# Designing a nanobody against a YcgL domain protein

The target is a YcgL domain-containing protein from Gammaproteobacteria: MNCYVYKGAKKDDYYLFLPDEFEESAPPAALPEVILQLLGELSLVVEVELTADRKLPQADVSQVIGDIQSQGFYLQMPKKDMRAEEAQYFN

The starting binder is this nanobody: QVQLVESGGGLVQAGDSLRLSCAASGRTFSIKAVAWFRQAPGKEREFVAAISWIGGNTYYADSVRGRFTISKDNAKNTVNLRMNSLKSEDTAIYYCAAVTFNIHGLFGNEELMQYWGQGTQVTVSS

The predicted pose of the binder on its target:
Amino acid sequence: MNCYVYKGAKKDDYYLFLPDEFEESAPPAALPEVILQLLGELSLVVEVELTADRKLPQADVSQVIGDIQSQGFYLQMPKKDMRAEEAQYFN
Amino acid sequence: QVQLVESGGGLVQAGDSLRLSCAASGRTFSIKAVAWFRQAPGKEREFVAAISWIGGNTYYADSVRGRFTISKDNAKNTVNLRMNSLKSEDTAIYYCAAVTFNIHGLFGNEELMQYWGQGTQVTVSS
């Protein structure tokens, strides 16, 4: 499964995983308004391929896939104490 | 829409137990998690406990772990907070809040809560 990882202008340590790329002016209708309010303007950070054996620095890949399939997105907050791993999504 | 109403607050003595209830009505089938927050006078509102519909997982703030127990009653559409060994620092207005999407342990972030109750006062005297 491919997904698109977005970062919001208001929260540096939150990441939003989506199944499809979207234009920044037209966020997906499936996103709850509270998430858009929390994150602010969304910017694409990286596209990643999720497989069952893929390890993510701050997420369980099975939860990410399950959420994308069931609700259309996955919201993650990276652990702040893991600063060295904070940018590793972007590979 | 979901409406939440808390009940069960009151005045108790330190060491006592108290049970709060959060009654949900409306589109209750869409609820994915319920959390309790509390706000003491002059302090910011803080996370207390949460229960997720996915897997039935429960979550507690460190200050209440081992003393408080959160549970849900699907037949009554209620979420309960049993508070044991109450201390004066537990004095606060307790709010229940709900979400209709999975947030995987981000319950300490009140900005993600979609629906809020009006609150119930708990006062613990020494």

Residues are numbered sequentially along each chain, without an antibody numbering scheme. The starting nanobody meets the target through its CDR3 loop, which covers a hydrophobic surface (target P32, V34, I35, L38, F73, L75 and M77) and reaches polar partners (target K11, Y14, D67 and Q71).

All structures and binding effects here are model predictions, so experiments might show something different. Each mutant is made from, and compared with, the best design so far, called the parent.

1. F101→Q + H104→Y + N109→L + L112→A. In the parent, F101 rests on target P32, V34, I35 and F73, and L112 on target L38 and L75, while H104 and N109 hydrogen-bond to target D67 and Y14, respectively. Together, these changes decrease the binder's predicted affinity, so the parent stays. The mutant cannot be placed reliably on the target. Lost hydrophobic contact is a plausible cause, but no single change can be blamed.

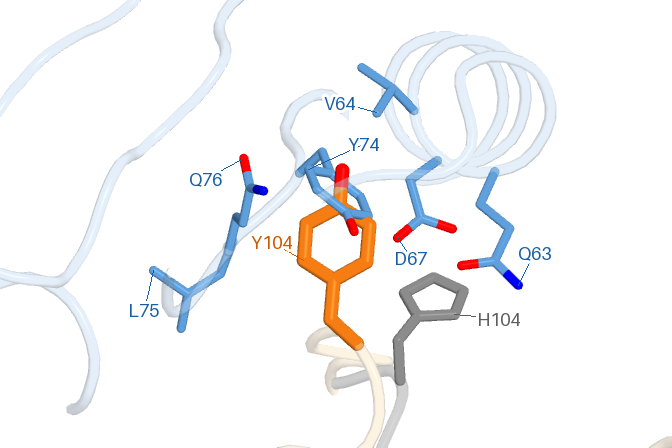
H104→Y overlaid on the parent's pose near target Q63, D67 and Y74, with the old side chain gray, the new one orange and target residues blue. Each close-up shows one of several predicted models, with close polar atoms joined by dashes; the text follows the consensus of the predictions, so the two can differ.

2. S52→N + N57→S + Y59→A + G105→S. None of the old residues, three in CDR2 and one in CDR3, touches the target consistently. This mutant looks like an improvement in the model and becomes the parent. The binder shifts: S105 meets target M82, A59 grazes target R83 and A84, and L106 leaves target M77. Serine offers a contact surface that glycine lacks, though its share of the gain is unknown.

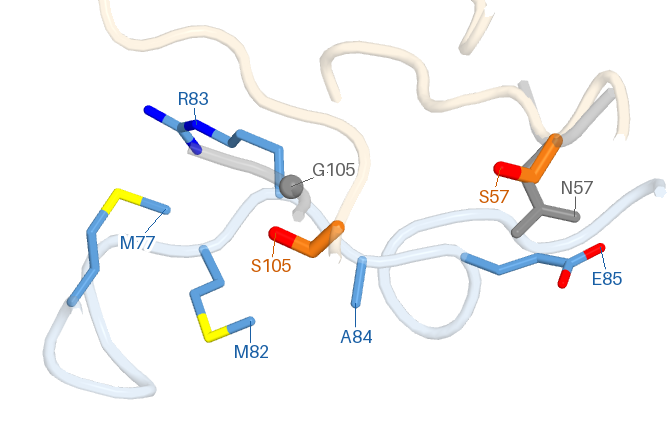
G105→S and N57→S near target M77, M82 and R83, with the old binder overlaid on the new pose.

3. F101→W + L106→D + L112→Q. F101 and L112 sit on the target's hydrophobic surface, while L106 brushes target M82, R83 and A84. Predicted binding is diminished by this combination, and it is dropped. No dependable binding arrangement emerges. Tryptophan may be too bulky, or the polar replacements for leucine may be costly to bury.

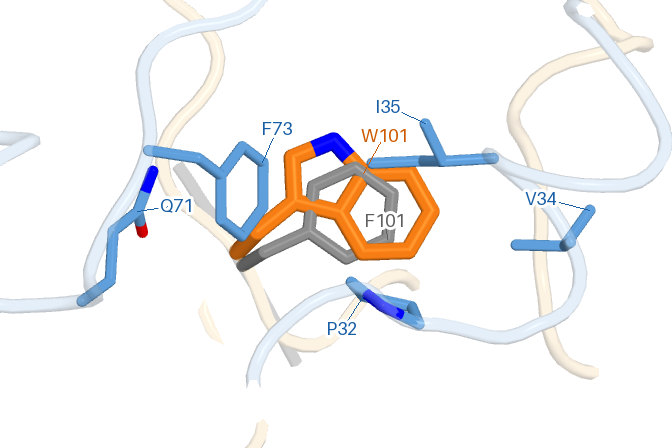
F101→W beside target P32, V34, I35 and F73.

4. F101→I + Q114→Y. Both old residues touch target V34, and F101 also covers target P32, I35 and F73. With this pair, the binder is expected to bind far less tightly, and the parent stands. The mutant's placement is uncertain. Branched isoleucine may be a poor substitute for a flat ring, although the tyrosine could also contribute.

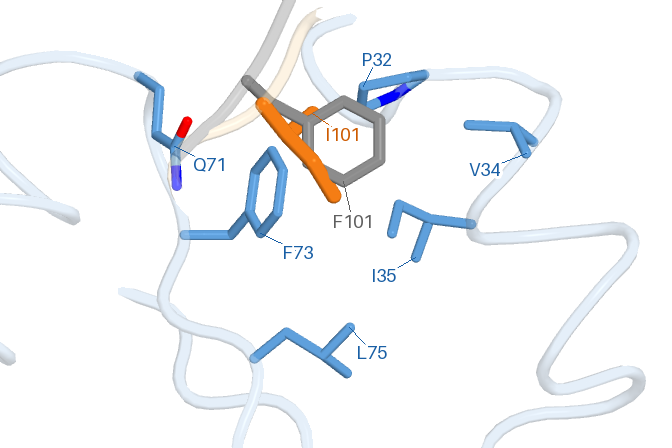
F101→I among target P32, V34, I35 and F73.

5. A33→L + F107→D + G108→V. A33, in CDR1, has no stable contact, and F107 and G108 only skim target R83. In this mutant, predicted recognition of the target is better, and all three changes carry forward. The binder repositions, with D107 lightly touching target M77 and K80, and V108 grazing that same methionine. S105 trades target M82 for M77, L112 joins it there, and N102 settles against target D67. Closer packing around the methionine and an acid near a lysine may both help.

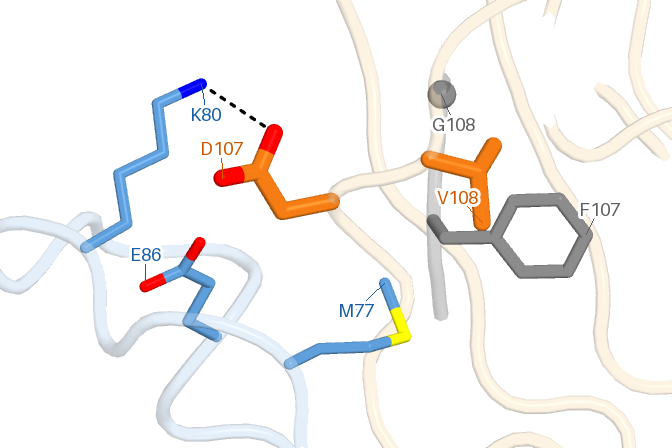
F107→D and G108→V near target M77, K80 and E86, with the old binder overlaid on the new pose.

6. G55→R + V99→I. Neither G55 in CDR2 nor V99 in CDR3 keeps contact with the target. These changes increase the binder's computed affinity, giving a new parent. The new side chains make no lasting contact either, but N102 gains a hydrogen bond to target S70. The effect may be indirect, through loop shape.

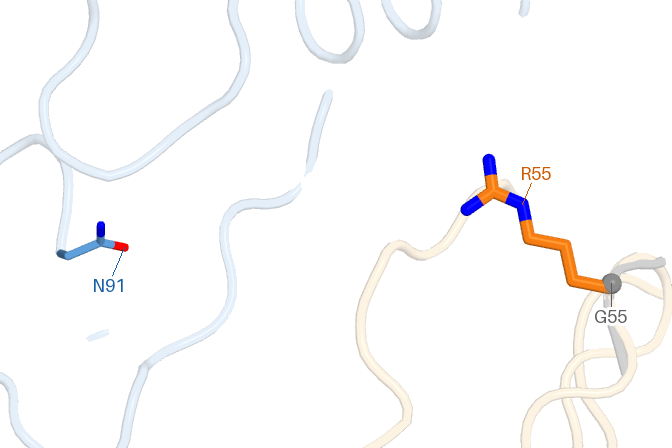
G55→R with target N91.

7. R55→S. The newly introduced arginine has no regular partner on the target. Honestly, the modelled mutant looks like a wash, and R55 stays. Serine finds no partner either. The previous gain therefore probably does not need arginine, and could come from I99 or from replacing a flexible glycine.

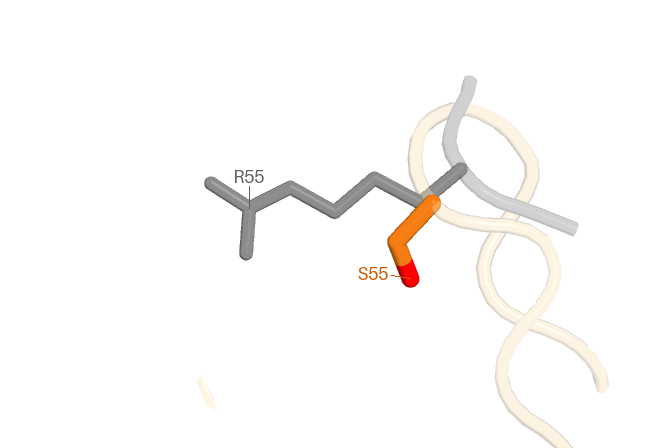
R55→S, with no target residue near enough to draw.

8. I103→Y + H104→Y. I103 lies against target M77, while H104 contacts target Q63 and Y74 and hydrogen-bonds to target D67. Modelled binding is diminished by the pair, so neither is kept. The tyrosines retain those partners, but the binder moves: L112 gains target I35 and L75, and N102 loses its bond to target S70. The larger rings may force a less favorable fit.

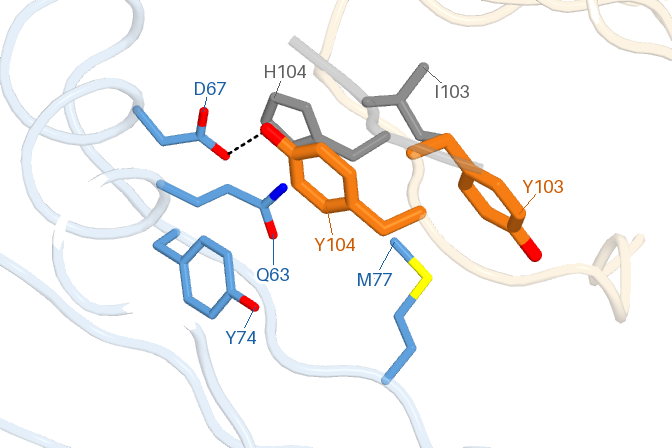
I103→Y and H104→Y against target Q63, D67, Y74 and M77.

9. A59→Y + H104→N + N109→I. A59 has no persistent contact, whereas H104 hydrogen-bonds to target D67 and N109 to target Y14. With these changes, the binder is expected to bind much less tightly, and the parent remains. N104 bonds to target Q63 and D67, and I109 nestles against target Y14, L38 and M77. However, the shifted N102 loses its packing against target D67 and Q71 and its bond to target S70, which may outweigh the new contacts.

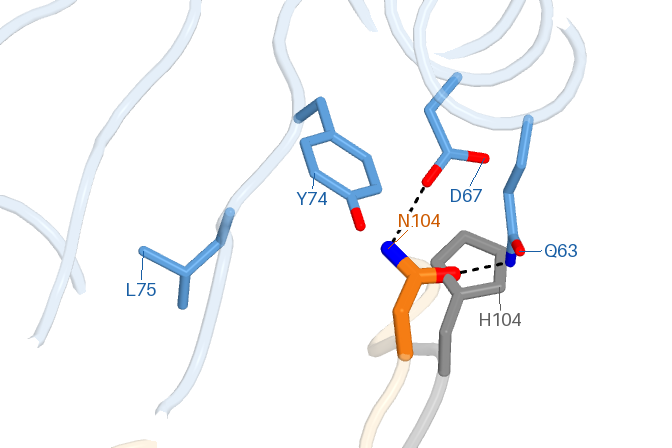
H104→N beside target Q63, D67 and Y74.

10. I54→S. This CDR2 isoleucine makes no sustained contact with the target. In the mutant, predicted recognition is intact but about the same, so the parent is retained. Serine does not engage the target either, suggesting that this side chain contributes little.

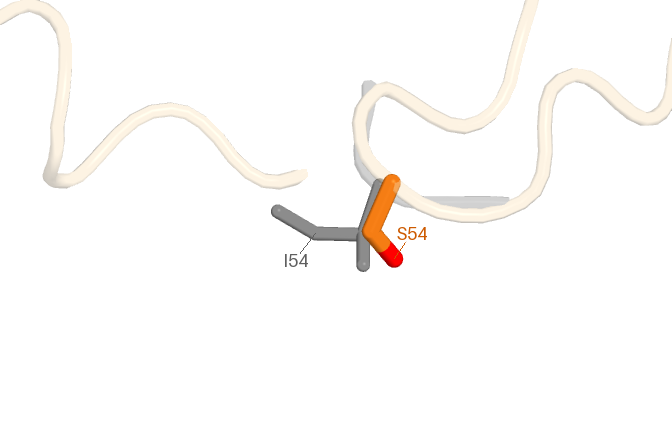
I54→S, with no target residue in drawing range.

11. N102→S + I103→K + L112→F. N102 hydrogen-bonds to target D67, S70 and Q71. I103 and L112 share target M77, and L112 also reaches target L38. These changes sharply decrease predicted affinity and are discarded. With no trustworthy structure for the mutant, lost hydrogen bonds, a misplaced charge and crowding all remain possible causes.

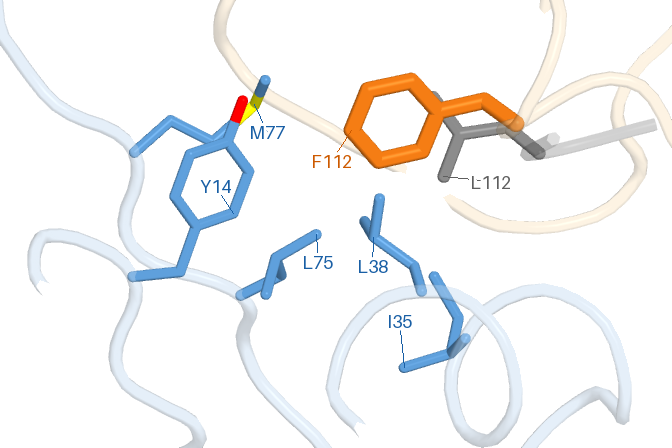
L112→F near target L38, L75 and M77.

12. F101→L. The phenylalanine ring lies on target P32, I35 and F73. In the model, this mutant looks like a big step backward, so F101 stays. Leucine reaches the same residues, but the binder shifts and I103 loses target M77. Hydrophobicity alone seems insufficient here, and the ring's shape may help seat the rest of CDR3.

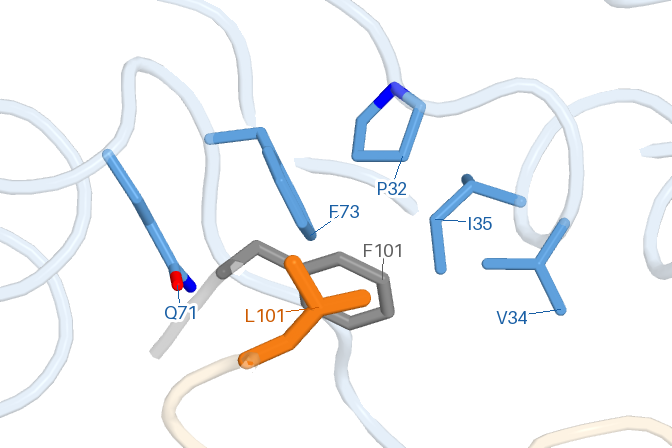
F101→L against target P32, I35 and F73.

13. D107→H + M113→D. D107 makes glancing contact with target M77 and K80, as M113 does with target V34. Computed binding is greatly diminished by these changes, and they are set aside. The model finds no convincing placement. Removing an acid near a lysine could hurt, as could adding one beside a hydrophobic patch.

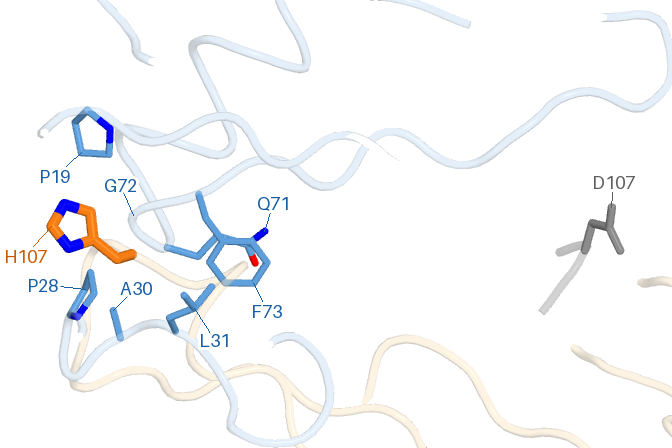
D107→H overlaid on the parent's pose, with target P19, P28, L31 and F73.

14. F101→H + H104→Q + E111→N. F101 covers its hydrophobic patch, H104 bonds to target D67, and E111 forms a salt bridge with target K11 while touching target L38. The mutant is expected to bind far less tightly, leaving the parent in place. Its contacts cannot be assigned with confidence. A more polar ring at 101, a missing ring at 104 and a lost charge at 111 could each contribute.

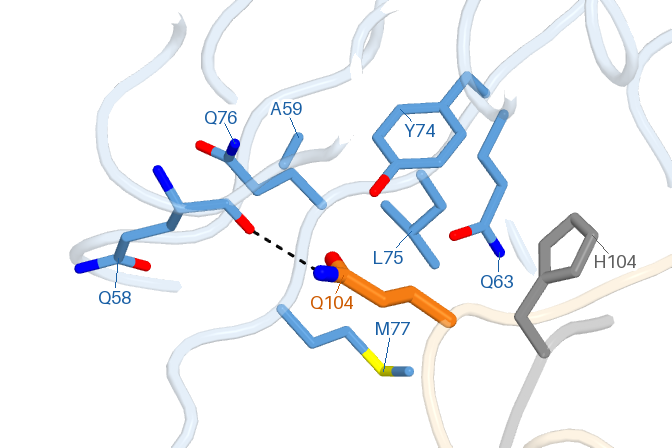
H104→Q near target Q63, Y74 and M77.

15. I103→K. Now changed on its own, I103 leans on target M77. Predicted recognition is much poorer in this mutant, and isoleucine is kept. Lysine still reaches the methionine, but the binder moves, S105 loses that contact, and N102 loses its packing against target D67 and its bond to target S70. A long, charged side chain probably suits this nonpolar spot badly.

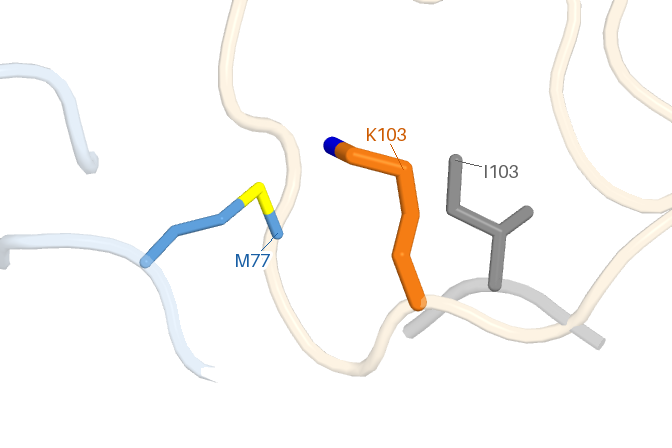
I103→K beside target M77.

16. F101→I + I103→T. F101 contacts target P32, I35 and F73, and I103 contacts target M77. The pair greatly decreases modelled affinity and is not carried forward. Both replacements keep their partners, yet N102, between them, loses its packing against target D67 and Q71 and its bond to target S70. The smaller side chains may seat this stretch of loop differently.

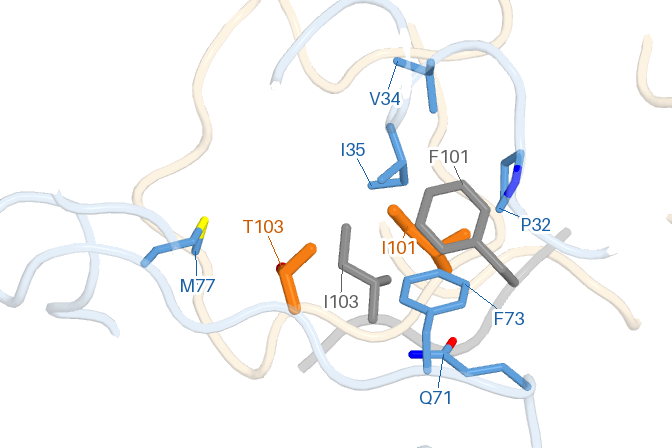
F101→I and I103→T with target P32, I35, F73 and M77.

17. N109→L. The asparagine hydrogen-bonds to target Y14. This mutant looks like an improvement in predicted binding and becomes the parent. Leucine holds no consistent contact itself, but the binder shifts so that L33 and N52 meet target Y89, and R55 bonds to the backbone of target N91. In exchange, N102 loses its bond to target S70 and its packing against target Q71, and H104 stops packing against target D67. The benefit plausibly comes from engaging CDR1 and CDR2, though the contacts do not explain why leucine prompts the move.

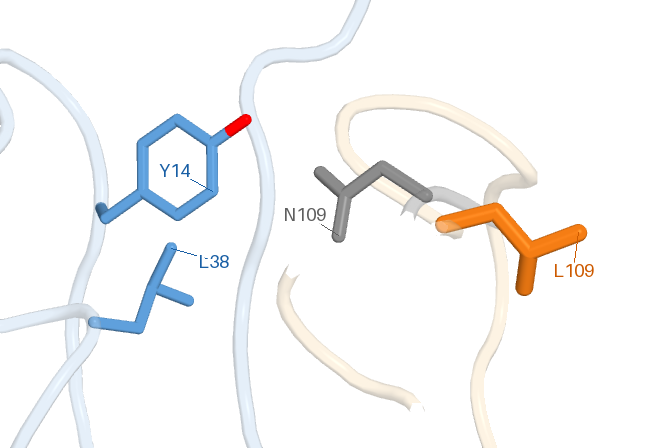
N109→L near target Y14 and L38.

That mutant is the best design overall, with far better predicted binding than the start and a confidently modelled interface. It carries A33→L + S52→N + G55→R + N57→S + Y59→A + V99→I + G105→S + F107→D + G108→V + N109→L.

Its sequence is: QVQLVESGGGLVQAGDSLRLSCAASGRTFSIKLVAWFRQAPGKEREFVAAINWIRGSTAYADSVRGRFTISKDNAKNTVNLRMNSLKSEDTAIYYCAAITFNIHSLDVLEELMQYWGQGTQVTVSS

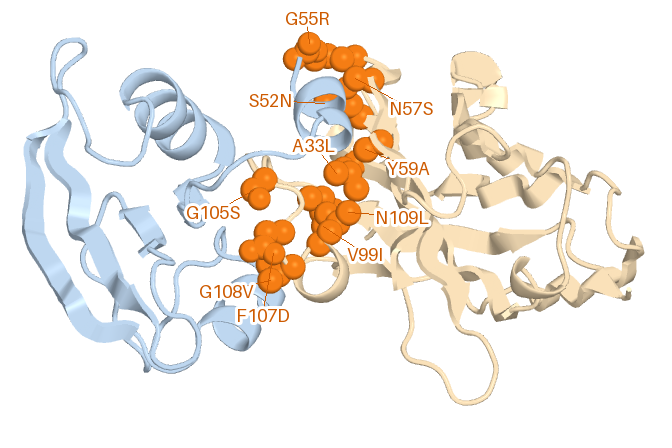
The final complex, with the target pale blue, the binder pale orange and side chains that differ from the start as orange spheres.

For this target, the predictions favor a CDR3 anchored by phenylalanine at 101, on target P32, V34, I35 and F73, and a nonpolar isoleucine at 103, on target M77. Single changes support both choices. With less direct evidence, they favor hydrogen-bonding N102 and H104 facing target D67, acidic D107 and E111 opposite target K80 and K11, and hydrophobic V108 and L112 over target Y14, L38 and M77.

The favored design also holds the target's C-terminal end. Binder L33, N52, S57, A59 and L106 gather around target Y89, S105 and L106 hydrogen-bond to target E86, and framework D62 and R65 form salt bridges with target R83 and E85, although each also sits near a like charge.

The predictions argue most clearly against leucine at binder position 101 and lysine at 103. Every combination that replaces F101, H104 or L112 also fares worse. Positions 54 and 55 tolerate serine in the parent tested, and the predicted gains mostly come from changing residues with little initial contact while leaving binder residues 101 to 104 alone.